Scientist: A tryptophan, the only one in the chain, sits on a strand at the binding site of our target, a PsbP C-terminal domain-containing protein from Bacteroidota.

The target sequence is MKTTVTSLLFIASLFMSTTIFAQSTMKEYKAGHTFNISLPDYMSKTADLNSSAAIQYKNVVKDIYGVVIFDTKEELKLLEMNYTSTNEFYEDFIKDFLKDEEKRSVSAPKSTKKGDISFIEVEATYFDKEINNTIYYLIGVVETKTAFYKVLSWASIDNKDKYKADFQKILYSIKE

The starting 71-residue minibinder is MRYEDLDPEDREIYRLAYSEAEKAFKRIKADSGSGFYSGSGSLSSSDEELFERLLDFFLKQAEIPRAPRRR

A model of the two together, with the target as the first chain:
Amino acid sequence: MKTTVTSLLFIASLFMSTTIFAQSTMKEYKAGHTFNISLPDYMSKTADLNSSAAIQYKNVVKDIYGVVIFDTKEELKLLEMNYTSTNEFYEDFIKDFLKDEEKRSVSAPKSTKKGDISFIEVEATYFDKEINNTIYYLIGVVETKTAFYKVLSWASIDNKDKYKADFQKILYSIKE
Amino acid sequence: MRYEDLDPEDREIYRLAYSEAEKAFKRIKADSGSGFYSGSGSLSSSDEELFERLLDFFLKQAEIPRAPRRR
């Protein structure tokens, strides 16, 4: 290979190393009944995205948003809505999520366990006619000993590659 | 907040959540066997609380976060 190709690979390596060093600093918050979550320091807490969320976050300049909604197992028991698994809660949620939206797409779920906490990660998109663009969601369902959580972070599809890793950091930071 | 005070988008969210809450409530009452006993047509205090909790649960479900249209 010519020297130019070697220089491109070195530049790409250096760029990736710089990207790693430039990744966002996370700040931890307490929210809801008794959970903690970490958000990038560029995120602001807000109250104007979803009236039911325990915590909501955004960055208007980056055009990125997120919410966490939860249901305690104690409350679900009172409602006779006992879920027997993280996957059962996930499937009940995802079946109707964006179901009437144009070009709805939902990835295969990815399950992970971190101590006693179960995570299901999924990606979803739809085409939003009002803004004439595709919206990207990074979605998590989280089961703890006490609750089920829905963690939704979203951006325009054009910003997916920039922020997906930070959305994943948010999701997997959930703890009690 | 009263239903009449909601804008049209919030009315649709409320209508969907109410429908799901009714279905769940009827299912719970049928499973408990109290349907044979409840002849009054009005809800008890505990039934009203159960329905309000169901409605709140389904309002959380129906309000799907989207790209802001007003933000």

How do they meet?

Colleague: Every structure and outcome here comes from prediction, and no binding has been measured. The binder's second helix runs from the target's helical patch around Leu79 and Met81 to the strands bearing that tryptophan, Trp154. The first helix touches the patch's edge, and a loop trails from the second.

Scientist: What does R53K/Q61Y do?

Colleague: It ranks worse than the start, with no reliable pose. In the second helix, Arg53 forms a salt bridge with the target's Glu75, and Gln61 hydrogen-bonds to its Lys150. Lysine has less reach and tyrosine is bulky, so either could be responsible.

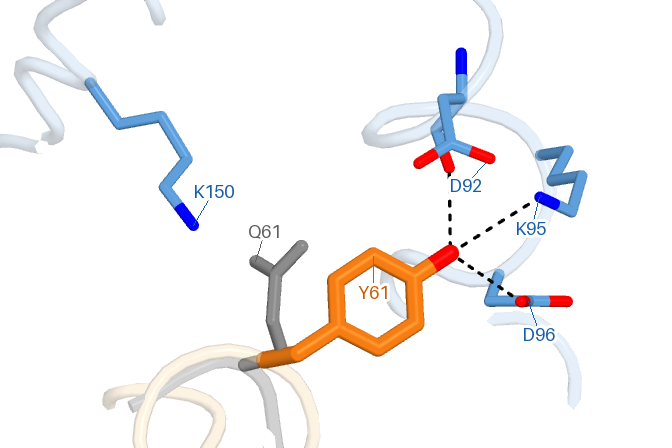
Q61Y near target Asp96 and Lys150, with the old side chain gray, the new one orange and target residues blue. In every panel, a dashed line is a polar contact in that particular model; the discussion ignores those that don't recur across predictions.

Scientist: And I28N/K60L?

Colleague: Predicted affinity falls sharply, and the binder's placement becomes uncertain. Ile28, in the first helix, rests against the target's Glu80. Lys60 lies on the target's Ser52 and Ile69, hydrogen-bonds to its Phe70 backbone and pairs with its Asp71. Leucine cannot make those polar bonds, a plausible cost, though the more polar Asn28 may contribute.

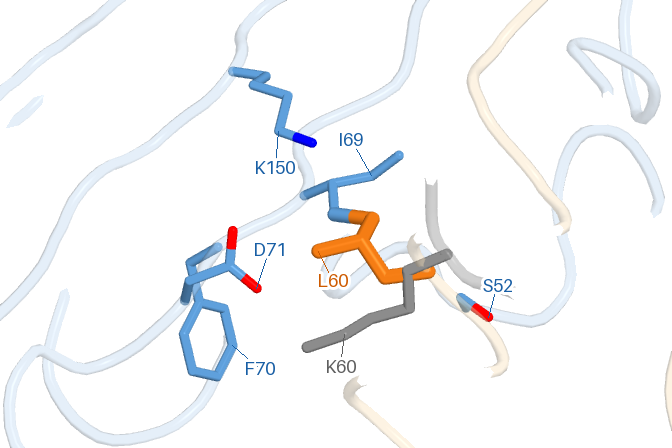
K60L beside target Ser52, Ile69, Phe70 and Asp71.

Scientist: How does F57M/E63K fare?

Colleague: The modelled interface deteriorates, leaving no dependable pose. The incumbent's Phe57 nestles among the target's Asp71, Leu76, Leu79 and Met81, while its Glu63 hydrogen-bonds to the target's Ser51. Losing the ring or reversing the charge could each hurt.

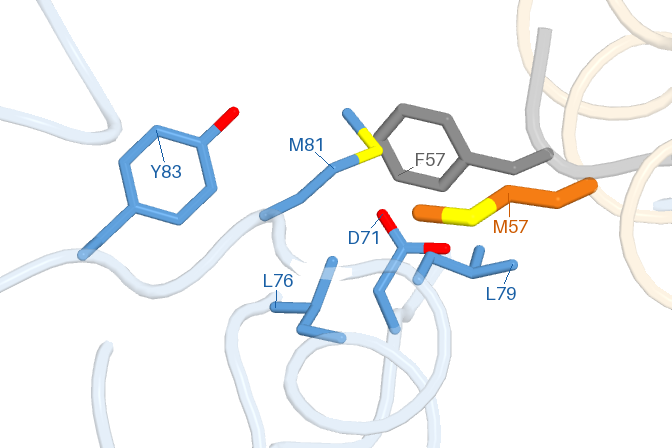
F57M among target Asp71, Leu76, Leu79 and Met81.

Scientist: What about I28V/F57V?

Colleague: This candidate ranks worse, and its position is unresolved. Both side chains shrink. Valine probably cannot fill the space Phe57 occupies, but the pair doesn't isolate that effect.

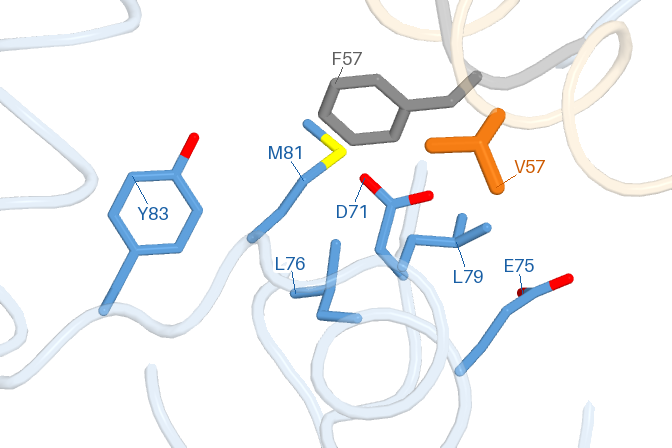
F57V with target Leu76, Leu79 and Met81.

Scientist: And L54F/F58H?

Colleague: Predicted affinity falls, without a trustworthy pose. The binder's Leu54 covers the target's Leu79, and Phe58 covers its Met81. Added bulk at 54 or a more polar ring at 58 might disturb this greasy patch.

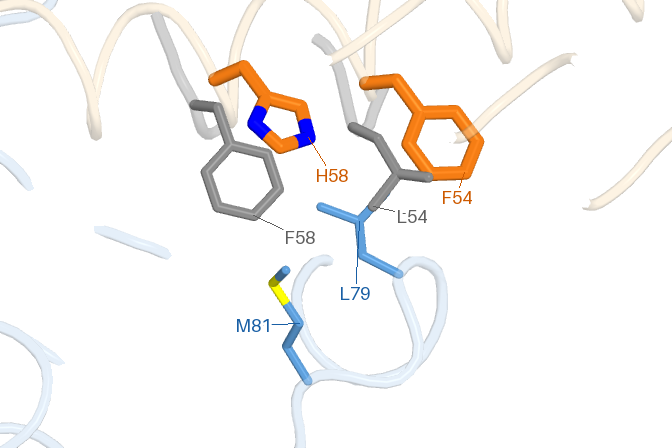
L54F and F58H beside target Leu79 and Met81.

Scientist: What does F58L do alone?

Colleague: It ranks worse, again with uncertain placement. Leucine is still hydrophobic, so I infer that the target's Met81 prefers phenylalanine's broad face, a common partner for methionine sulfur.

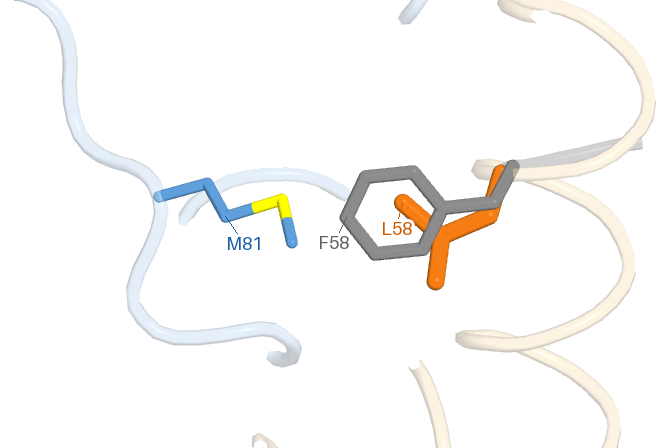
F58L near target Met81, with the variant laid onto the earlier design's pose.

Scientist: What about A67I, in the loop?

Colleague: The ranking hardly moves. Ala67 only grazes the target's Trp154, whereas isoleucine packs against it. That extra contact brings no evident benefit, so the start remains the incumbent.

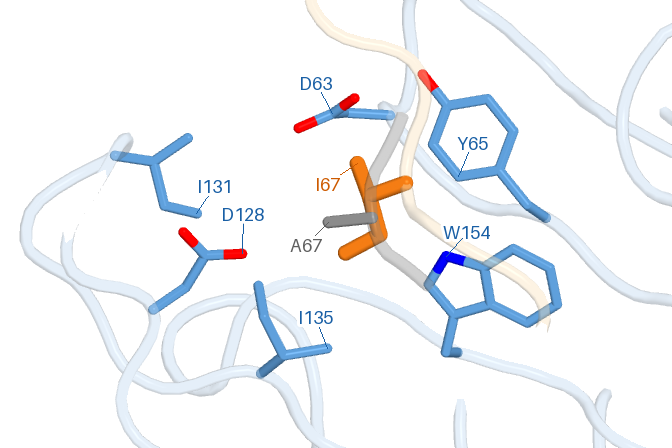
A67I near target Tyr65, Ile131 and Trp154.

Scientist: And P65S, at the end of the second helix?

Colleague: Predicted affinity rises greatly, making this the new incumbent. Pro65 sat against the target's Val67, Leu152 and Trp154, with a backbone hydrogen bond to its Tyr137. Now the pose shifts, and Ser65 forms a backbone-to-backbone hydrogen bond with the target's Leu98. The binder's Ile64 settles onto target Ile69 and Leu152, and its Ala67 onto Tyr126, while its Arg66 loses a salt bridge to Glu101. Serine has the amide hydrogen and flexibility that proline lacks, which may permit this new seating.

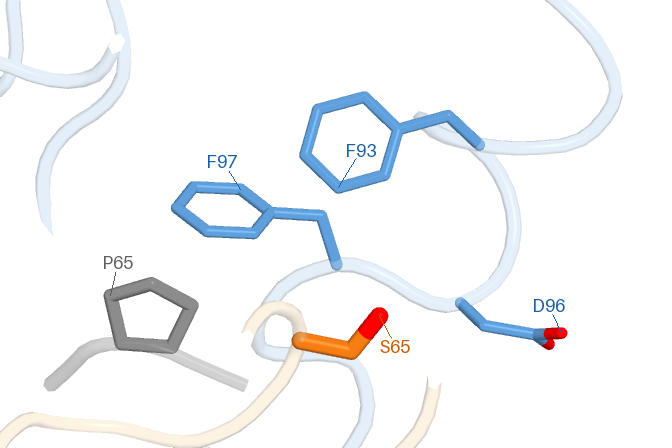
P65S near target Phe93, Asp96 and Phe97, with the old binder laid onto the new pose.

Scientist: On that incumbent, what does R53L/L54F do?

Colleague: The modelled interface deteriorates. Leu53 gives up the salt bridge and merely brushes the target's Glu75, Leu78 and Leu79. Phe54 keeps target Leu79 and adds Met81, so the extra packing may not repay the lost charge pair.

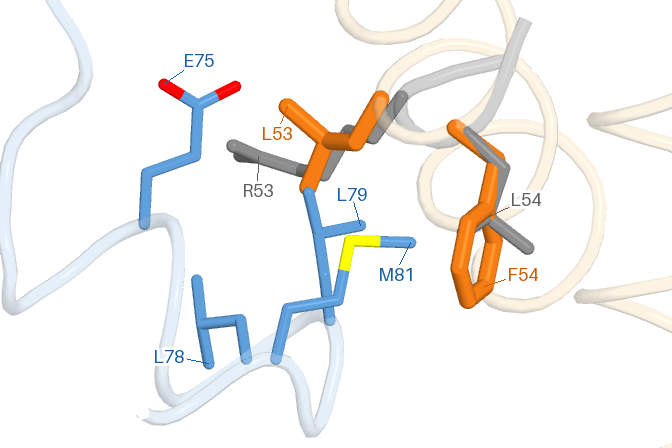
R53L and L54F with target Glu75, Leu78, Leu79 and Met81.

Scientist: And R70K?

Colleague: Predicted affinity is essentially unchanged. In the loop, Arg70 skims the target's Leu49, while lysine lies against its Glu130. The binder's Gln61 also gains a hydrogen bond to target Asp71. Keeping the positive charge may be enough here, and the incumbent stays.

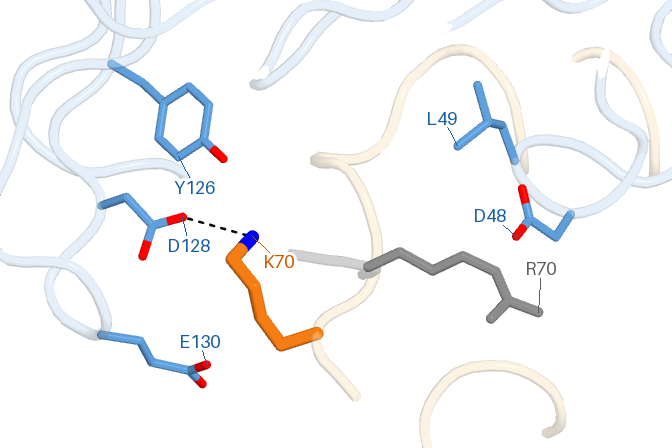
R70K near target Leu49, Asp128 and Glu130.

Scientist: How about R27K/R53L?

Colleague: It ranks level with the incumbent and isn't kept. Neither residue at 27, in the first helix, holds a steady target contact. Leu53 loses the bridge to target Glu75, and the binder's Glu63 stops packing on Ser51. However, Arg70 gains a bridge to target Asp128, which might compensate.

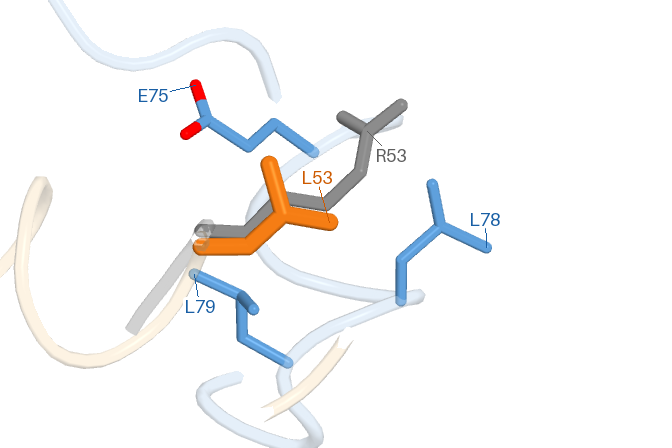
R53L beside target Glu75, Leu78 and Leu79.

Scientist: What does I64V do?

Colleague: The modelled interface holds steady, so the incumbent stands. Valine reaches the same target residues, Ile69 and Leu152, suggesting that a smaller branched hydrophobe suffices. Here too, Arg70 gains its bridge and Glu63 loses some packing.

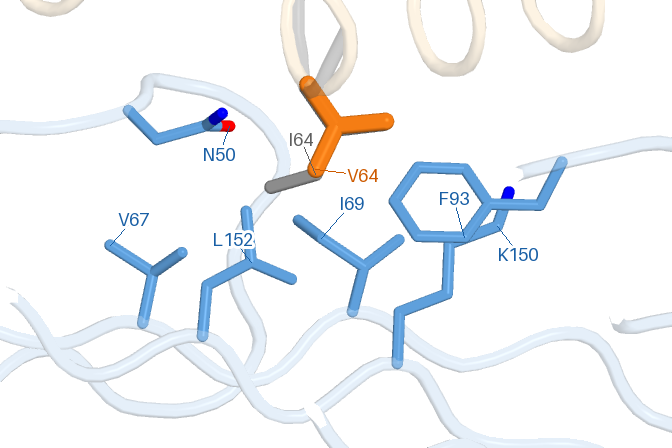
I64V near target Val67, Ile69 and Leu152.

Scientist: And L59I/A67P?

Colleague: This candidate ranks better and becomes the incumbent. Position 59, in the second helix, has no lasting target contact either way. Pro67 keeps alanine's contacts with the target's Glu101 and Tyr126 and adds Leu98, while the binder's Arg70 bridges to Asp128. Proline may stiffen the loop in a useful shape, though an indirect contribution from Ile59 remains possible.

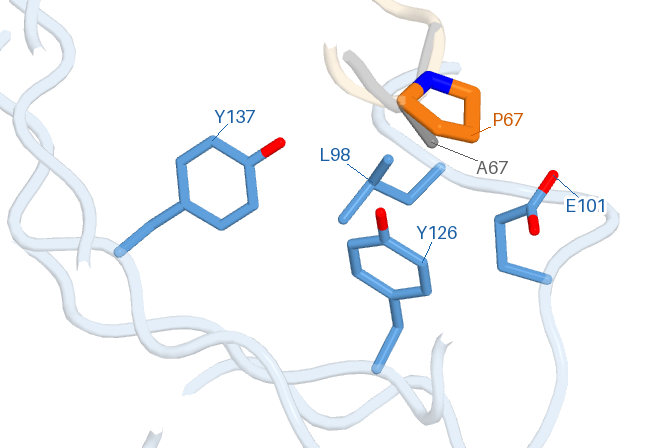
A67P among target Leu98, Glu101, Tyr126 and Tyr137.

Scientist: What happens with S32R/L54F?

Colleague: Predicted affinity stays about where it was, and neither substitution is kept. Ser32, in the first helix, has no steady partner, whereas arginine forms a salt bridge with the target's Glu80. Phe54 again spans target Leu79 and Met81. The contacts don't explain why these additions yield nothing.

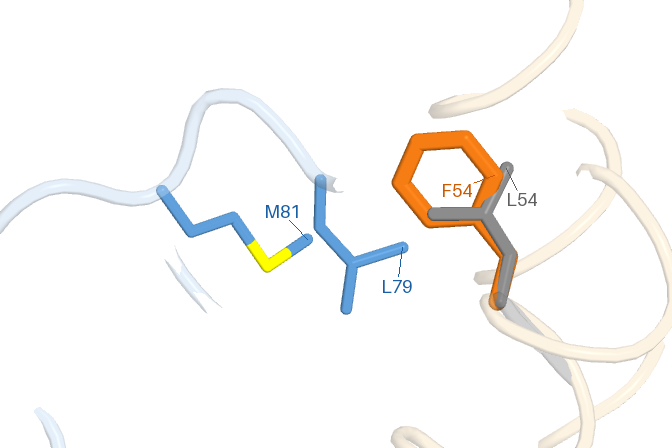
L54F beside target Leu79 and Met81.

Scientist: And D47S/R53L?

Colleague: The modelled interface deteriorates. Position 47, in the second helix, makes no steady contact before or after. Leu53 trades the bridge to target Glu75 for a glancing touch on Leu79, and Glu63 loses its packing on target Ser51. Position 53 is the likelier cause.

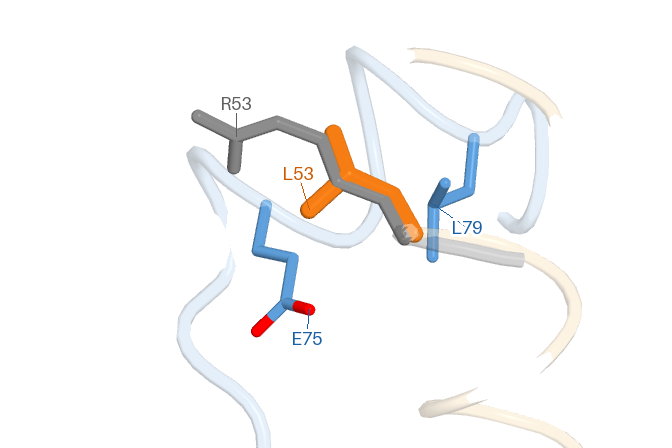
R53L near target Glu75 and Leu79.

Scientist: What does R53L do by itself?

Colleague: It ranks worse, which isolates a cost for leucine here. The bridge to target Glu75 goes, Glu63 again loosens from Ser51, and the binder's Pro68 loses its packing on target Tyr126 and Tyr137. Arginine probably helps seat the helix, although the level result with R27K/R53L shows that the cost isn't always apparent.

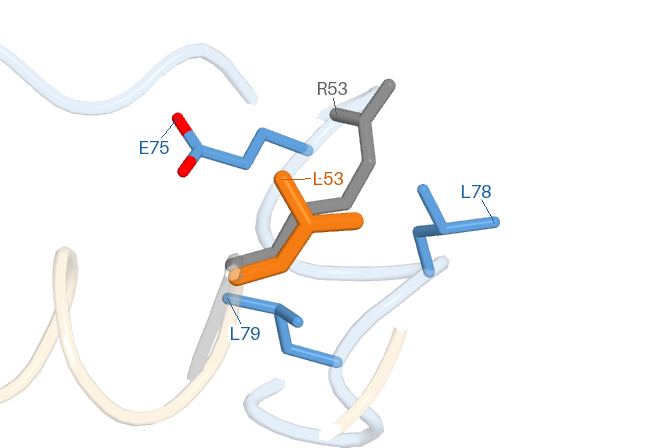
R53L with target Glu75, Leu78 and Leu79.

Scientist: What about K60R/I64R?

Colleague: Predicted affinity falls steeply, and no convincing pose emerges. Arginine at 64 would push a charge against the target's hydrophobic Ile69 and Leu152. At 60 it keeps the charge, but its broad tip may not fit lysine's place by target Phe70 and Asp71. Their effects can't be separated.

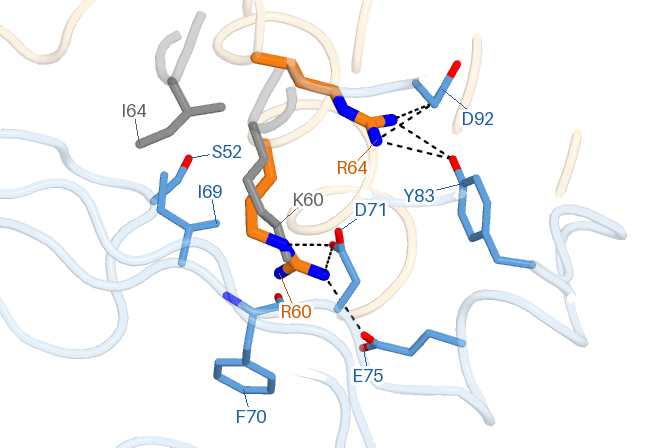
K60R and I64R near target Ser52, Ile69, Phe70 and Asp71.

Scientist: And I28V alone?

Colleague: The ranking is much the same, and the incumbent stays. Ile28 touches the target's Leu79 and Glu80, while valine keeps only Glu80. That tolerance hints that F57V drove the decline of I28V/F57V, though the background differed.

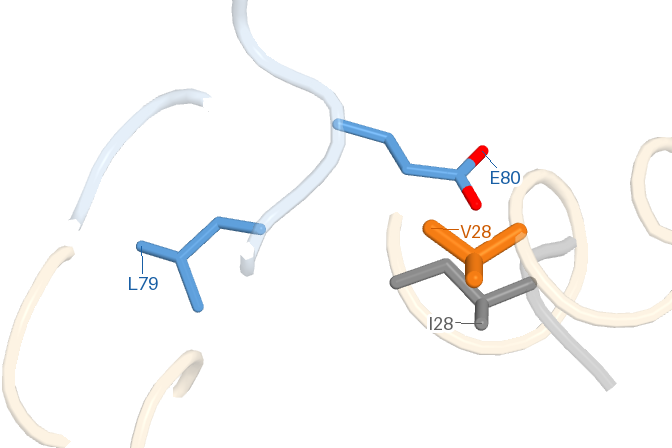
I28V beside target Leu79 and Glu80.

Scientist: Which design comes out best overall?

Colleague: The one carrying L59I/P65S/A67P, which ranks far better than the start and has a confidently predicted interface.

Its sequence is MRYEDLDPEDREIYRLAYSEAEKAFKRIKADSGSGFYSGSGSLSSSDEELFERLLDFFIKQAEISRPPRRR

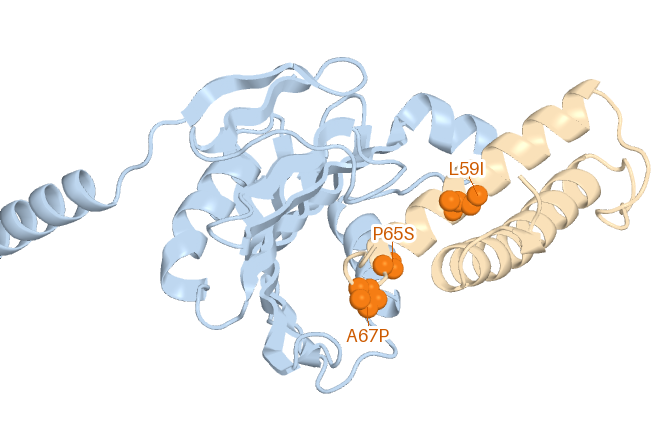
The final complex, with the target pale blue, the binder pale orange and side chains that differ from the start as orange spheres.

Scientist: So what does this target want from a binder?

Colleague: The predictions favor hydrophobic cover for the target's Leu76, Leu79 and Met81, from the binder's Leu54, Phe57 and Phe58, plus a branched hydrophobe at 64 against target Ile69 and Leu152. Around these, they favor Arg53 for target Glu75, Lys60 for Asp71 and the Phe70 backbone, Gln61 for Asp71 and Lys150, and Glu63 for Ser51, though most of these were changed only in pairs.

Further along, they favor serine at 65, whose backbone bonds to target Leu98. In the loop, Pro67 and Pro68 lie against target Tyr126, with Pro68 also reaching Tyr137 and Trp154, and a positive side chain at 70 sits by Asp128 and Glu130.

They disfavor proline at 65, leucine at 53 or 58 and, less certainly, losing the ring at 57, replacing Lys60 or putting a charge at 64. Extra contacts at the edges don't by themselves raise predicted affinity.